Client: How does a nanobody grip a largely helical site where greasy side chains lie among amides, hydroxyls and a lysine?

Consultant: It has to cover the hydrocarbon without stranding the polar groups. The target is ribosomal RNA processing protein 1 homolog A-like, from Cucumis melo. Every structure and mutational effect here is inferred from computation rather than measured.

Client: These are the sequences, each numbered sequentially rather than by an antibody scheme.

Target: MEEVVEGDQNFTSLVMLLAFFNKATRDKTLRVIIKIWLPTQTSLFVGDMKKLWNGLFYCVWHTNKVPVQSKIINRLASLLLHLNLLFTFQYFSVFLVTMHCEWVEIDALRLDKFYLLIRRFVHQFFALLKKHSWDLELCCRLVQVLEQRVFFTNDKFHGNGNGVSYQIASVFLKELRHFFPFGRKLSMSCSSHSFFQ

Starting nanobody: QVQLVESGGGLVRTGGSLRLSCAASGSIGDLTLFKWYRQAPGLQREWIATILDERTLAYASSVEGRFTGSRENEETVYLYLNNLEPEDTAVYYCEVFLLERLKQYWGQGTQVTVSS

Predicted starting complex, target first:
């Protein structure tokens, strides 16, 4: 009989193993996190989600071969369609925070995969909204996340915001046009939320 | 199913040493992580060591330099307690974390008592 005794969360063990110097250990841990652990979560403390994302960021950072890069990126982004809905917003919000915090550490050789990562995440979030028939509440929550994490972040440099903010905004607009490929005529009396429906 | 048995606790004088062992039985799988905790009366359980293999060990600052972990094999780990002080008196617990099952198993603990 399996007995589970109160103790430390699986989280601490997973993060330690995800940050491990041994590649085989990191790869197996990443697979467990993506396929098993994250889909069973409903929330994390924000600090813990940030720790997790730092580990996920470096898993992407260490990946040098294009087929492996694309596979990991697509798996991380596709989780947006498979997580608890509220948890998905936490996962996505902290992803944006992580991209802002780590952007200065990304050298020119790695930029393309992180652009791809951003593009896949934004794409899958729109796919999530489409799956939920562009539900007004969900669209409003996405707008709030983008306002807080992309458009109205730390703006100590007036008009010269973080370069990643411009990239995220550009990707957002491009993906929006993908899901609404046409200036399809909406009623002129409709607000922006009608656009999302 | 996994069972853990801790052993090696006992009474020792200040400055003394003990070796705790933790043996896992049952199907523990491919990749396992062993941890040591302790709990003094009236206090919260405190993490003290994590053991994956010979090169992959972590310690709480409260015991670093005095306690040393080692892994004998896939099923057995040790914790060497050196230069023991009365503040080290606690029940010492072993936990195994099975990565591929996302399961934790705990032993029943072994009492360590350090007298002055």
């Amino acid at each position: 009989m399996e007995e589970v005794v109160e103790g430390d969360q699986n989280f601490t063990s997973l993060v330690m193993l995800l940050a491990f110097f041994n590649k085989a250990t990191r790869d197996k841990t990443l697979r467990v996190i993506i396929k098993i652990w994250l889909p069973t979560q409903t929330s994390l403390f924000v600090g813990d989600m940030k720790k997790l994302w730092n580990g996920l960021f470096y898993c992407v950072w260490h990946t040098n071969k294009v087929p492996v890069q694309s596979k990991i990126i697509n798996r991380l982004a596709s989780l947006l369609l498979h997580l608890n809905l509220l948890f998905t917003f936490q996962y996505f919000s902290v992803f944006l925070v992580t991209m802002h915090c780590e952007w200065v550490e990304i050298d020119a050789l790695r930029l393309d995969k992180f652009y791809l990562l951003i593009r896949r995440f934004v794409h899958q979030f729109f796919a999530l909204l489409k799956k939920h028939s562009w539900d007004l509440e969900l669209c409003c929550r996405l707008v709030q996340v983008l306002e807080q994490r992309v458009f109205f972040t730390n703006d100590k440099f007036h008009g010269n915001g973080n370069g990643v903010s411009y990239q995220i905004a550009s990707v957002f607009l491009k993906e929006l046009r993908h899901f609404f490929p046409f200036g399809r005529k909406l009623s002129m009396s409709c607000s922006s939320h009608s656009f999302f429906q | 199913q996994v069972q853990l048995v801790e052993s090696g606790g006992g009474l020792v004088r200040t400055g003394g040493s003990l070796r705790l062992s933790c043996a896992a039985s049952g199907s523990i799988g491919d990749l396992t992580l062993f941890k040591w905790y302790r709990q003094a009366p009236g206090l919260q359980r405190e993490w003290i060591a994590t053991i994956l293999d010979e090169r992959t060990l972590a310690y709480a600052s409260s015991v670093e330099g005095r306690f040393t972990g080692s892994r004998e094999n896939e099923e057995t780990v040790y914790l060497y307690l050196n230069n023991l002080e009365p503040e080290d008196t606690a029940v010492y617990y072993c936990e195994v974390f099975l990565l591929e099952r996302l399961k934790q198993y705990w032993g029943q603990g072994t009492q360590v008592t350090v007298s002055s």

Is L52I with L99F tolerated without loss of affinity?

Consultant: No, predicted affinity is lost. Binder Leu52 in CDR2 rests on target Phe20, and Leu99 in CDR3 on target Leu17, Lys28 and Val32. The mutant has no reliable placement. Both replacements are hydrophobic, so shape may matter, but either could be responsible.

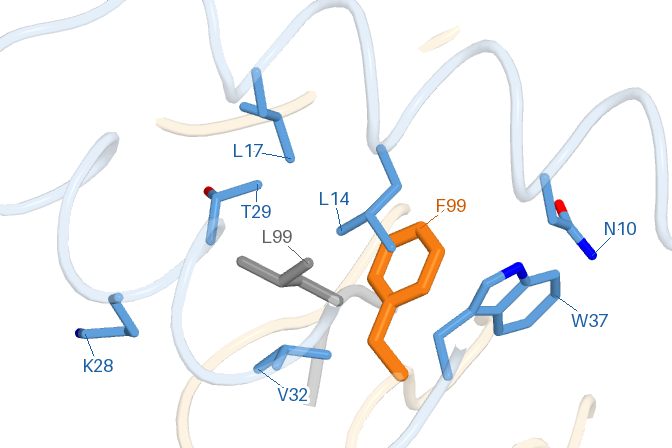
L99F near target Leu17, Lys28 and Val32, with the old side chain gray, the new one orange and target residues blue. The close-ups each come from a single predicted structure, whose polar contacts are dashed; a bond that most other predictions lack is treated as absent in the text.

Client: Is K103D favourable or unfavourable for binding?

Consultant: Unfavourable, by prediction. Binder Lys103 in CDR3 makes no lasting contact, yet the mutant's binding mode becomes uncertain. Contacts don't explain this, though aspartate might be repelled by the target's acidic N-terminus.

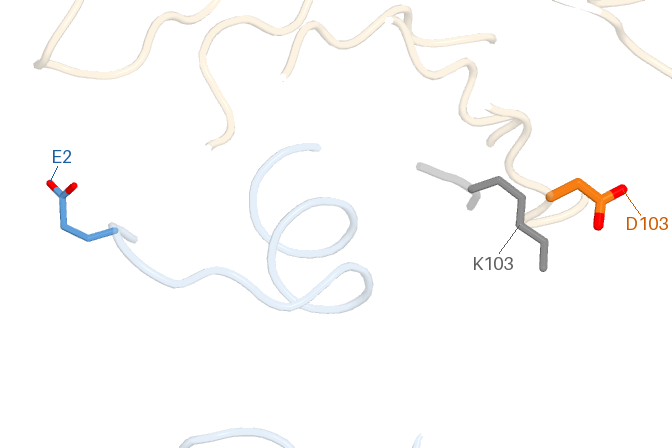
K103D near target Glu2.

Client: With L102P and Q104P, would the binder hold on more firmly?

Consultant: No, less firmly in the model. In CDR3, Leu102 makes a backbone hydrogen bond to target Asn10 and nestles against Leu14, Val32, Ile36 and Trp37, while binder Gln104 only grazes the target. No dependable complex emerges. Proline lacks a backbone NH and restricts the loop, which could matter at either position.

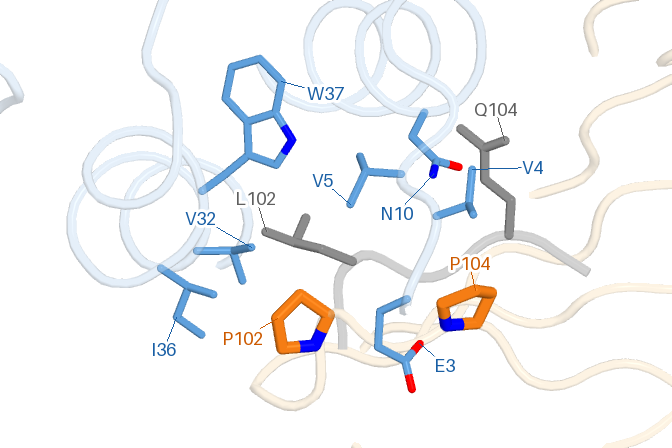
L102P and Q104P near target Asn10, Val32, Ile36 and Trp37.

Client: Does E100F hurt or help binding?

Consultant: It is predicted to hurt. Binder Glu100 in CDR3 forms a salt bridge with target Lys28. Phenylalanine cannot supply that charge, which probably explains why the mutant finds no settled position.

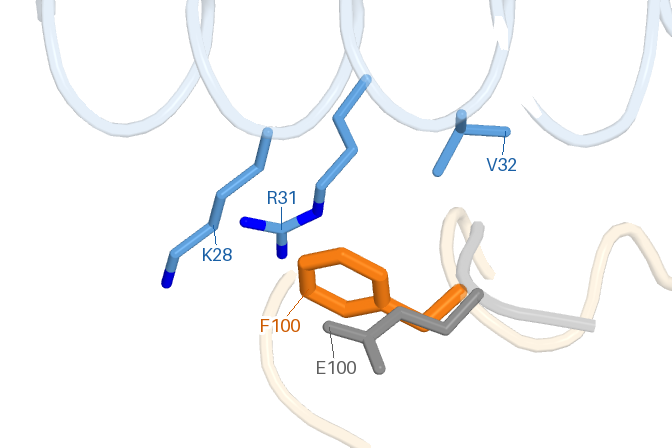
E100F near target Lys28, Arg31 and Val32.

Client: Does the K35R mutant bind less or more avidly than the parent sequence?

Consultant: More avidly, by prediction. Binder Lys35 in CDR1 hydrogen-bonds to target Ser13. Arginine keeps that bond and adds others to Asn10 and the Gln9 backbone, plausibly because its longer, branched end reaches several acceptors. The binder shifts, bringing its Trp47 against target Gln9 and giving up some packing elsewhere. K35R enters the parent sequence.

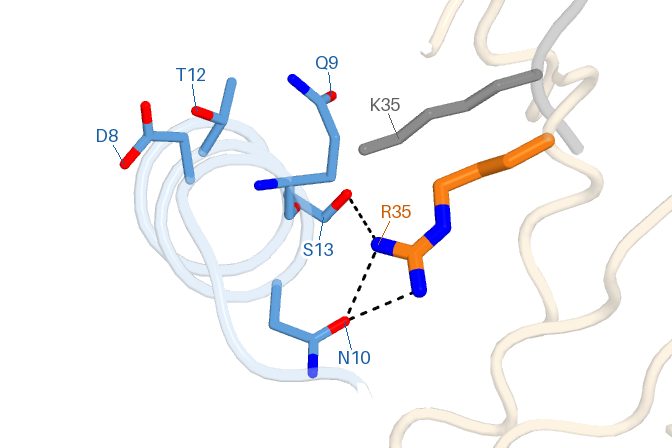
K35R near target Gln9, Asn10 and Ser13.

Client: Does L33Y with E100Y retain less affinity than the parent sequence?

Consultant: Yes, far less is predicted. Binder Leu33 in CDR1 lies against target Ser13 and Leu17, and Glu100 pairs with target Lys28. The mutant cannot be placed with confidence. Losing the charge again is a likely factor, but added bulk at 33 may contribute.

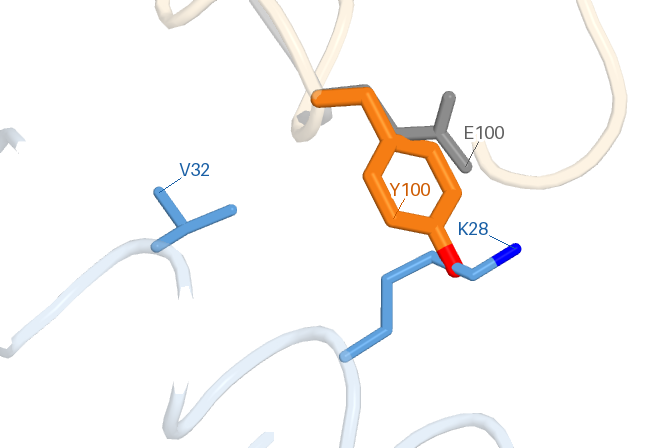
E100Y, laid onto the earlier pose, near target Lys28 and Val32.

Client: Is T56N tolerated without loss of affinity?

Consultant: No, modelled affinity drops. Binder Thr56 in CDR2 touches target Met16 and Phe20, whereas asparagine keeps only Phe20. Threonine's methyl group probably suits this greasy patch better than an amide.

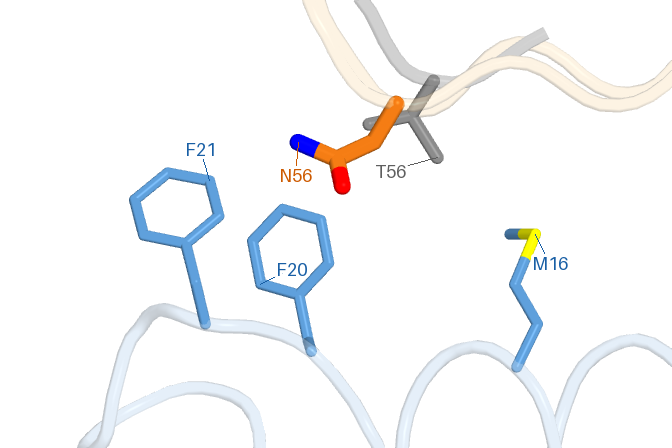
T56N near target Met16, Phe20 and Phe21.

Client: Is L31N with L99I favourable or unfavourable?

Consultant: Strongly unfavourable, as computed. Binder Leu31 in CDR1 leans on target Thr25 and Lys28, and Leu99 on target Leu17, Thr29 and Val32. The mutant has no trustworthy arrangement. One mutation adds polarity and the other moves a branch toward the backbone, and their effects cannot be separated.

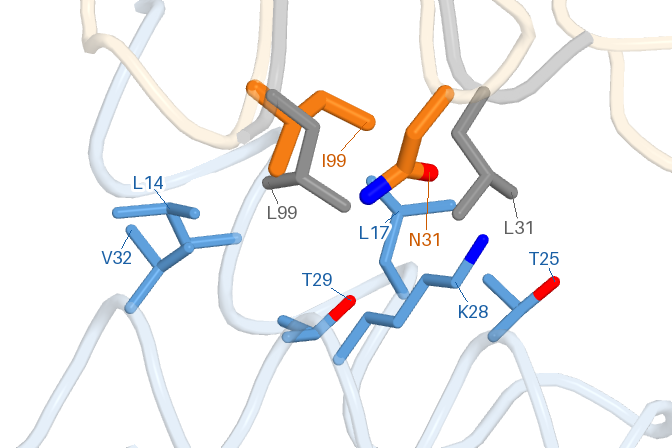
L31N and L99I near target Leu17, Thr25, Lys28 and Val32.

Client: Would L33K with L99G give a firmer hold?

Consultant: No, a looser one is expected. Both binder leucines cover target Leu17, and without them the complex is poorly defined. Lysine brings charge to a hydrophobic surface and glycine removes a side chain, so either could cost packing.

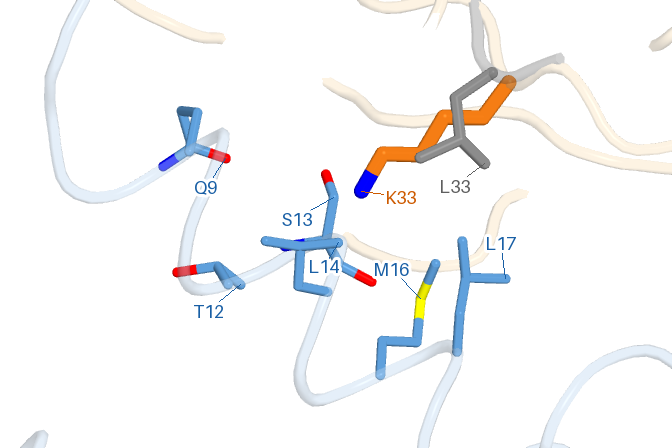
L33K, laid onto the earlier pose, near target Ser13, Met16 and Leu17.

Client: Does L31I with K103A hurt or help?

Consultant: It helps, in the prediction. Binder Ile31 keeps target Thr25 but releases Lys28, and Ala103 brushes target Asn10 where lysine had no steady partner. Binder Thr50, Phe97 and Leu99 pick up target Met16, Leu17 and Lys28 respectively, while Arg35 loses its bonds to Gln9 and Asn10. Better packing may outweigh that loss, though neither mutation can take sole credit. Both join the parent sequence.

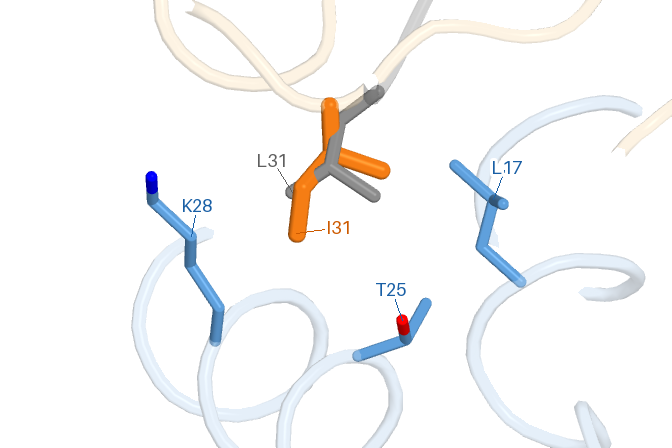
L31I near target Leu17, Thr25 and Lys28.

Client: Does L99W with Q104Y bind less or more avidly?

Consultant: Much less avidly, by prediction. Binder Leu99 fits among target Leu17, Lys28, Thr29 and Val32, and Gln104 now hydrogen-bonds to target Asn10. No convincing complex forms. Tryptophan may crowd the helical surface, or tyrosine may disrupt the polar contact.

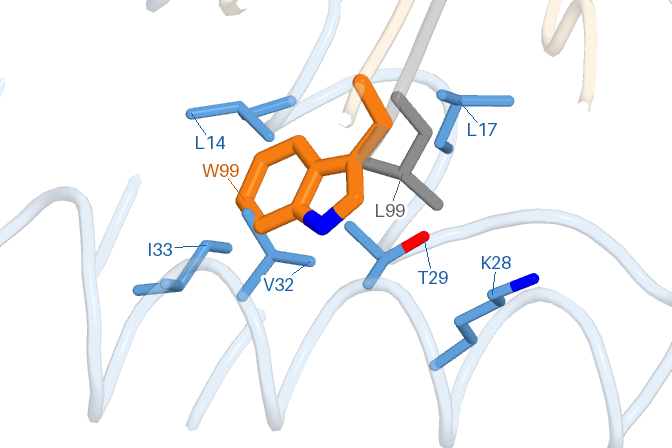
L99W, laid onto the earlier pose, near target Leu17, Lys28, Thr29 and Val32.

Client: Does I31Y retain less affinity?

Consultant: No, about the same is predicted. Binder Ile31 touches target Thr25, while tyrosine finds no steady partner. Binder Arg35 regains its bonds to target Gln9 and Asn10, and Phe97 loses Leu17, so the changes may cancel. The parent sequence keeps Ile31.

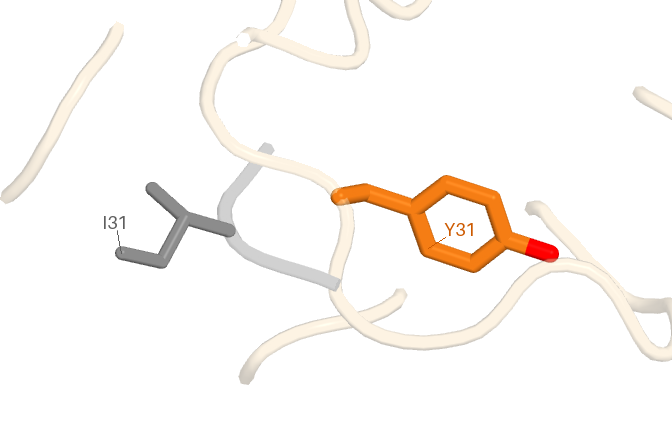
I31Y, with the old binder laid onto the new pose and no target residue close enough to draw.

Client: Is F97D tolerated without loss of affinity?

Consultant: No, predicted affinity falls sharply. Binder Phe97 in CDR3 spans target Asn10, Ser13, Leu14 and Leu17, and the mutant has no credible docking position. Aspartate would remove that broad cover and put a charge against leucines.

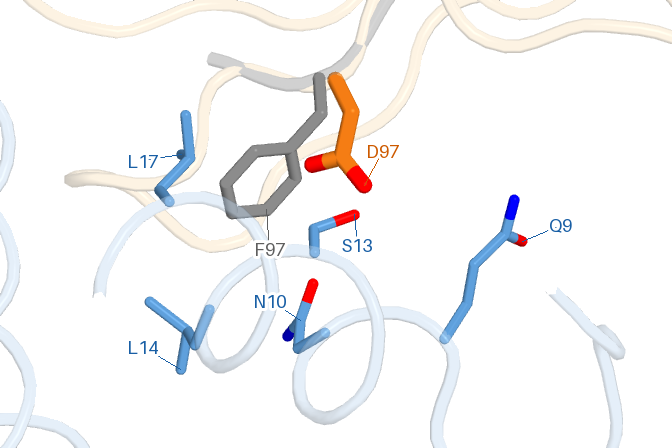
F97D, laid onto the earlier pose, near target Asn10, Ser13, Leu14 and Leu17.

Client: Is L33Y with L102I favourable or unfavourable?

Consultant: Unfavourable in the model. Binder Leu33 touches target Met16 and Leu17, while tyrosine keeps Met16, hydrogen-bonds to Ser13 and leaves Leu17. Binder Ile102 preserves leucine's contacts. The pose shifts and binder Thr50 loses target Met16, suggesting that the new bond doesn't repay the lost packing.

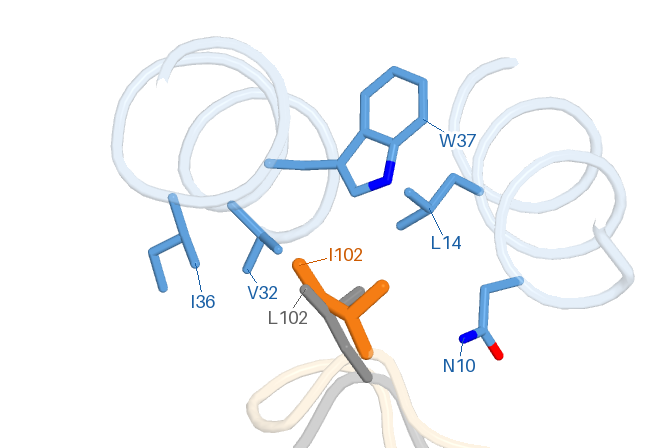
L102I near target Asn10, Leu14, Val32, Ile36 and Trp37.

Client: Would L102I alone give a firmer hold?

Consultant: Yes, a firmer one is predicted. Binder Ile102 loses target Leu14 but keeps the backbone bond to Asn10 and the packing against Val32, Ile36 and Trp37. Binder Leu33 gains target Ser13, and Gln104 hydrogen-bonds to Gln9, so isoleucine may seat the loop better. This points to L33Y as the previous mutant's liability. L102I is kept.

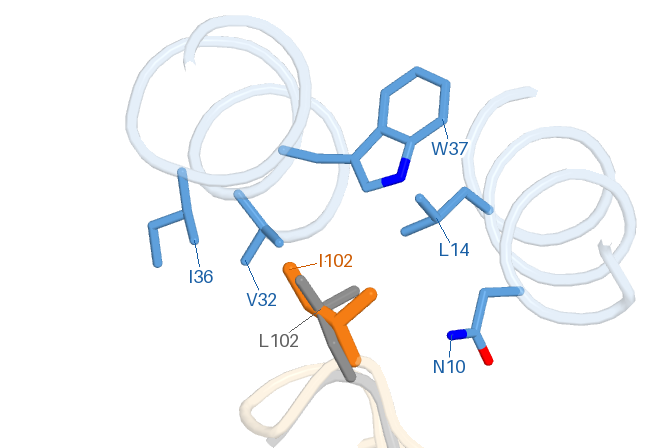
L102I alone near target Asn10, Leu14, Val32, Ile36 and Trp37.

Client: Which design is best overall?

Consultant: The one carrying L31I, K35R, L102I and K103A, which is predicted to bind far better than the start, with a confidently modelled interface.

Final nanobody: QVQLVESGGGLVRTGGSLRLSCAASGSIGDITLFRWYRQAPGLQREWIATILDERTLAYASSVEGRFTGSRENEETVYLYLNNLEPEDTAVYYCEVFLLERIAQYWGQGTQVTVSS

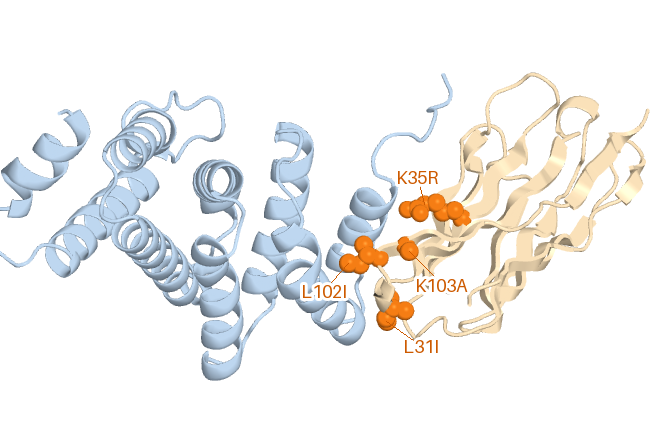
The final complex, with the target pale blue, the binder pale orange and side chains that differ from the start as orange spheres.

Client: So what does this target want from a binder?

Consultant: The predictions favour hydrophobic cover around target Leu17, Val32, Ile36 and Trp37, from binder Phe97, Ile102 and leucines at 33 and 99, although Leu99 is only ever changed alongside other residues. Binder Leu52 and Thr56 cover target Phe20. Among polar groups, the predictions favour Arg35 facing target Ser13, a backbone bond from position 102 to target Asn10, and acidic Asp30 and Glu100 beside target Lys28. Position 31 accepts isoleucine or tyrosine, and alanine is accommodated at 103. They disfavour aspartate at 97 or 103, aromatics at 100, tyrosine at 33, asparagine at 56 and paired prolines at 102 and 104.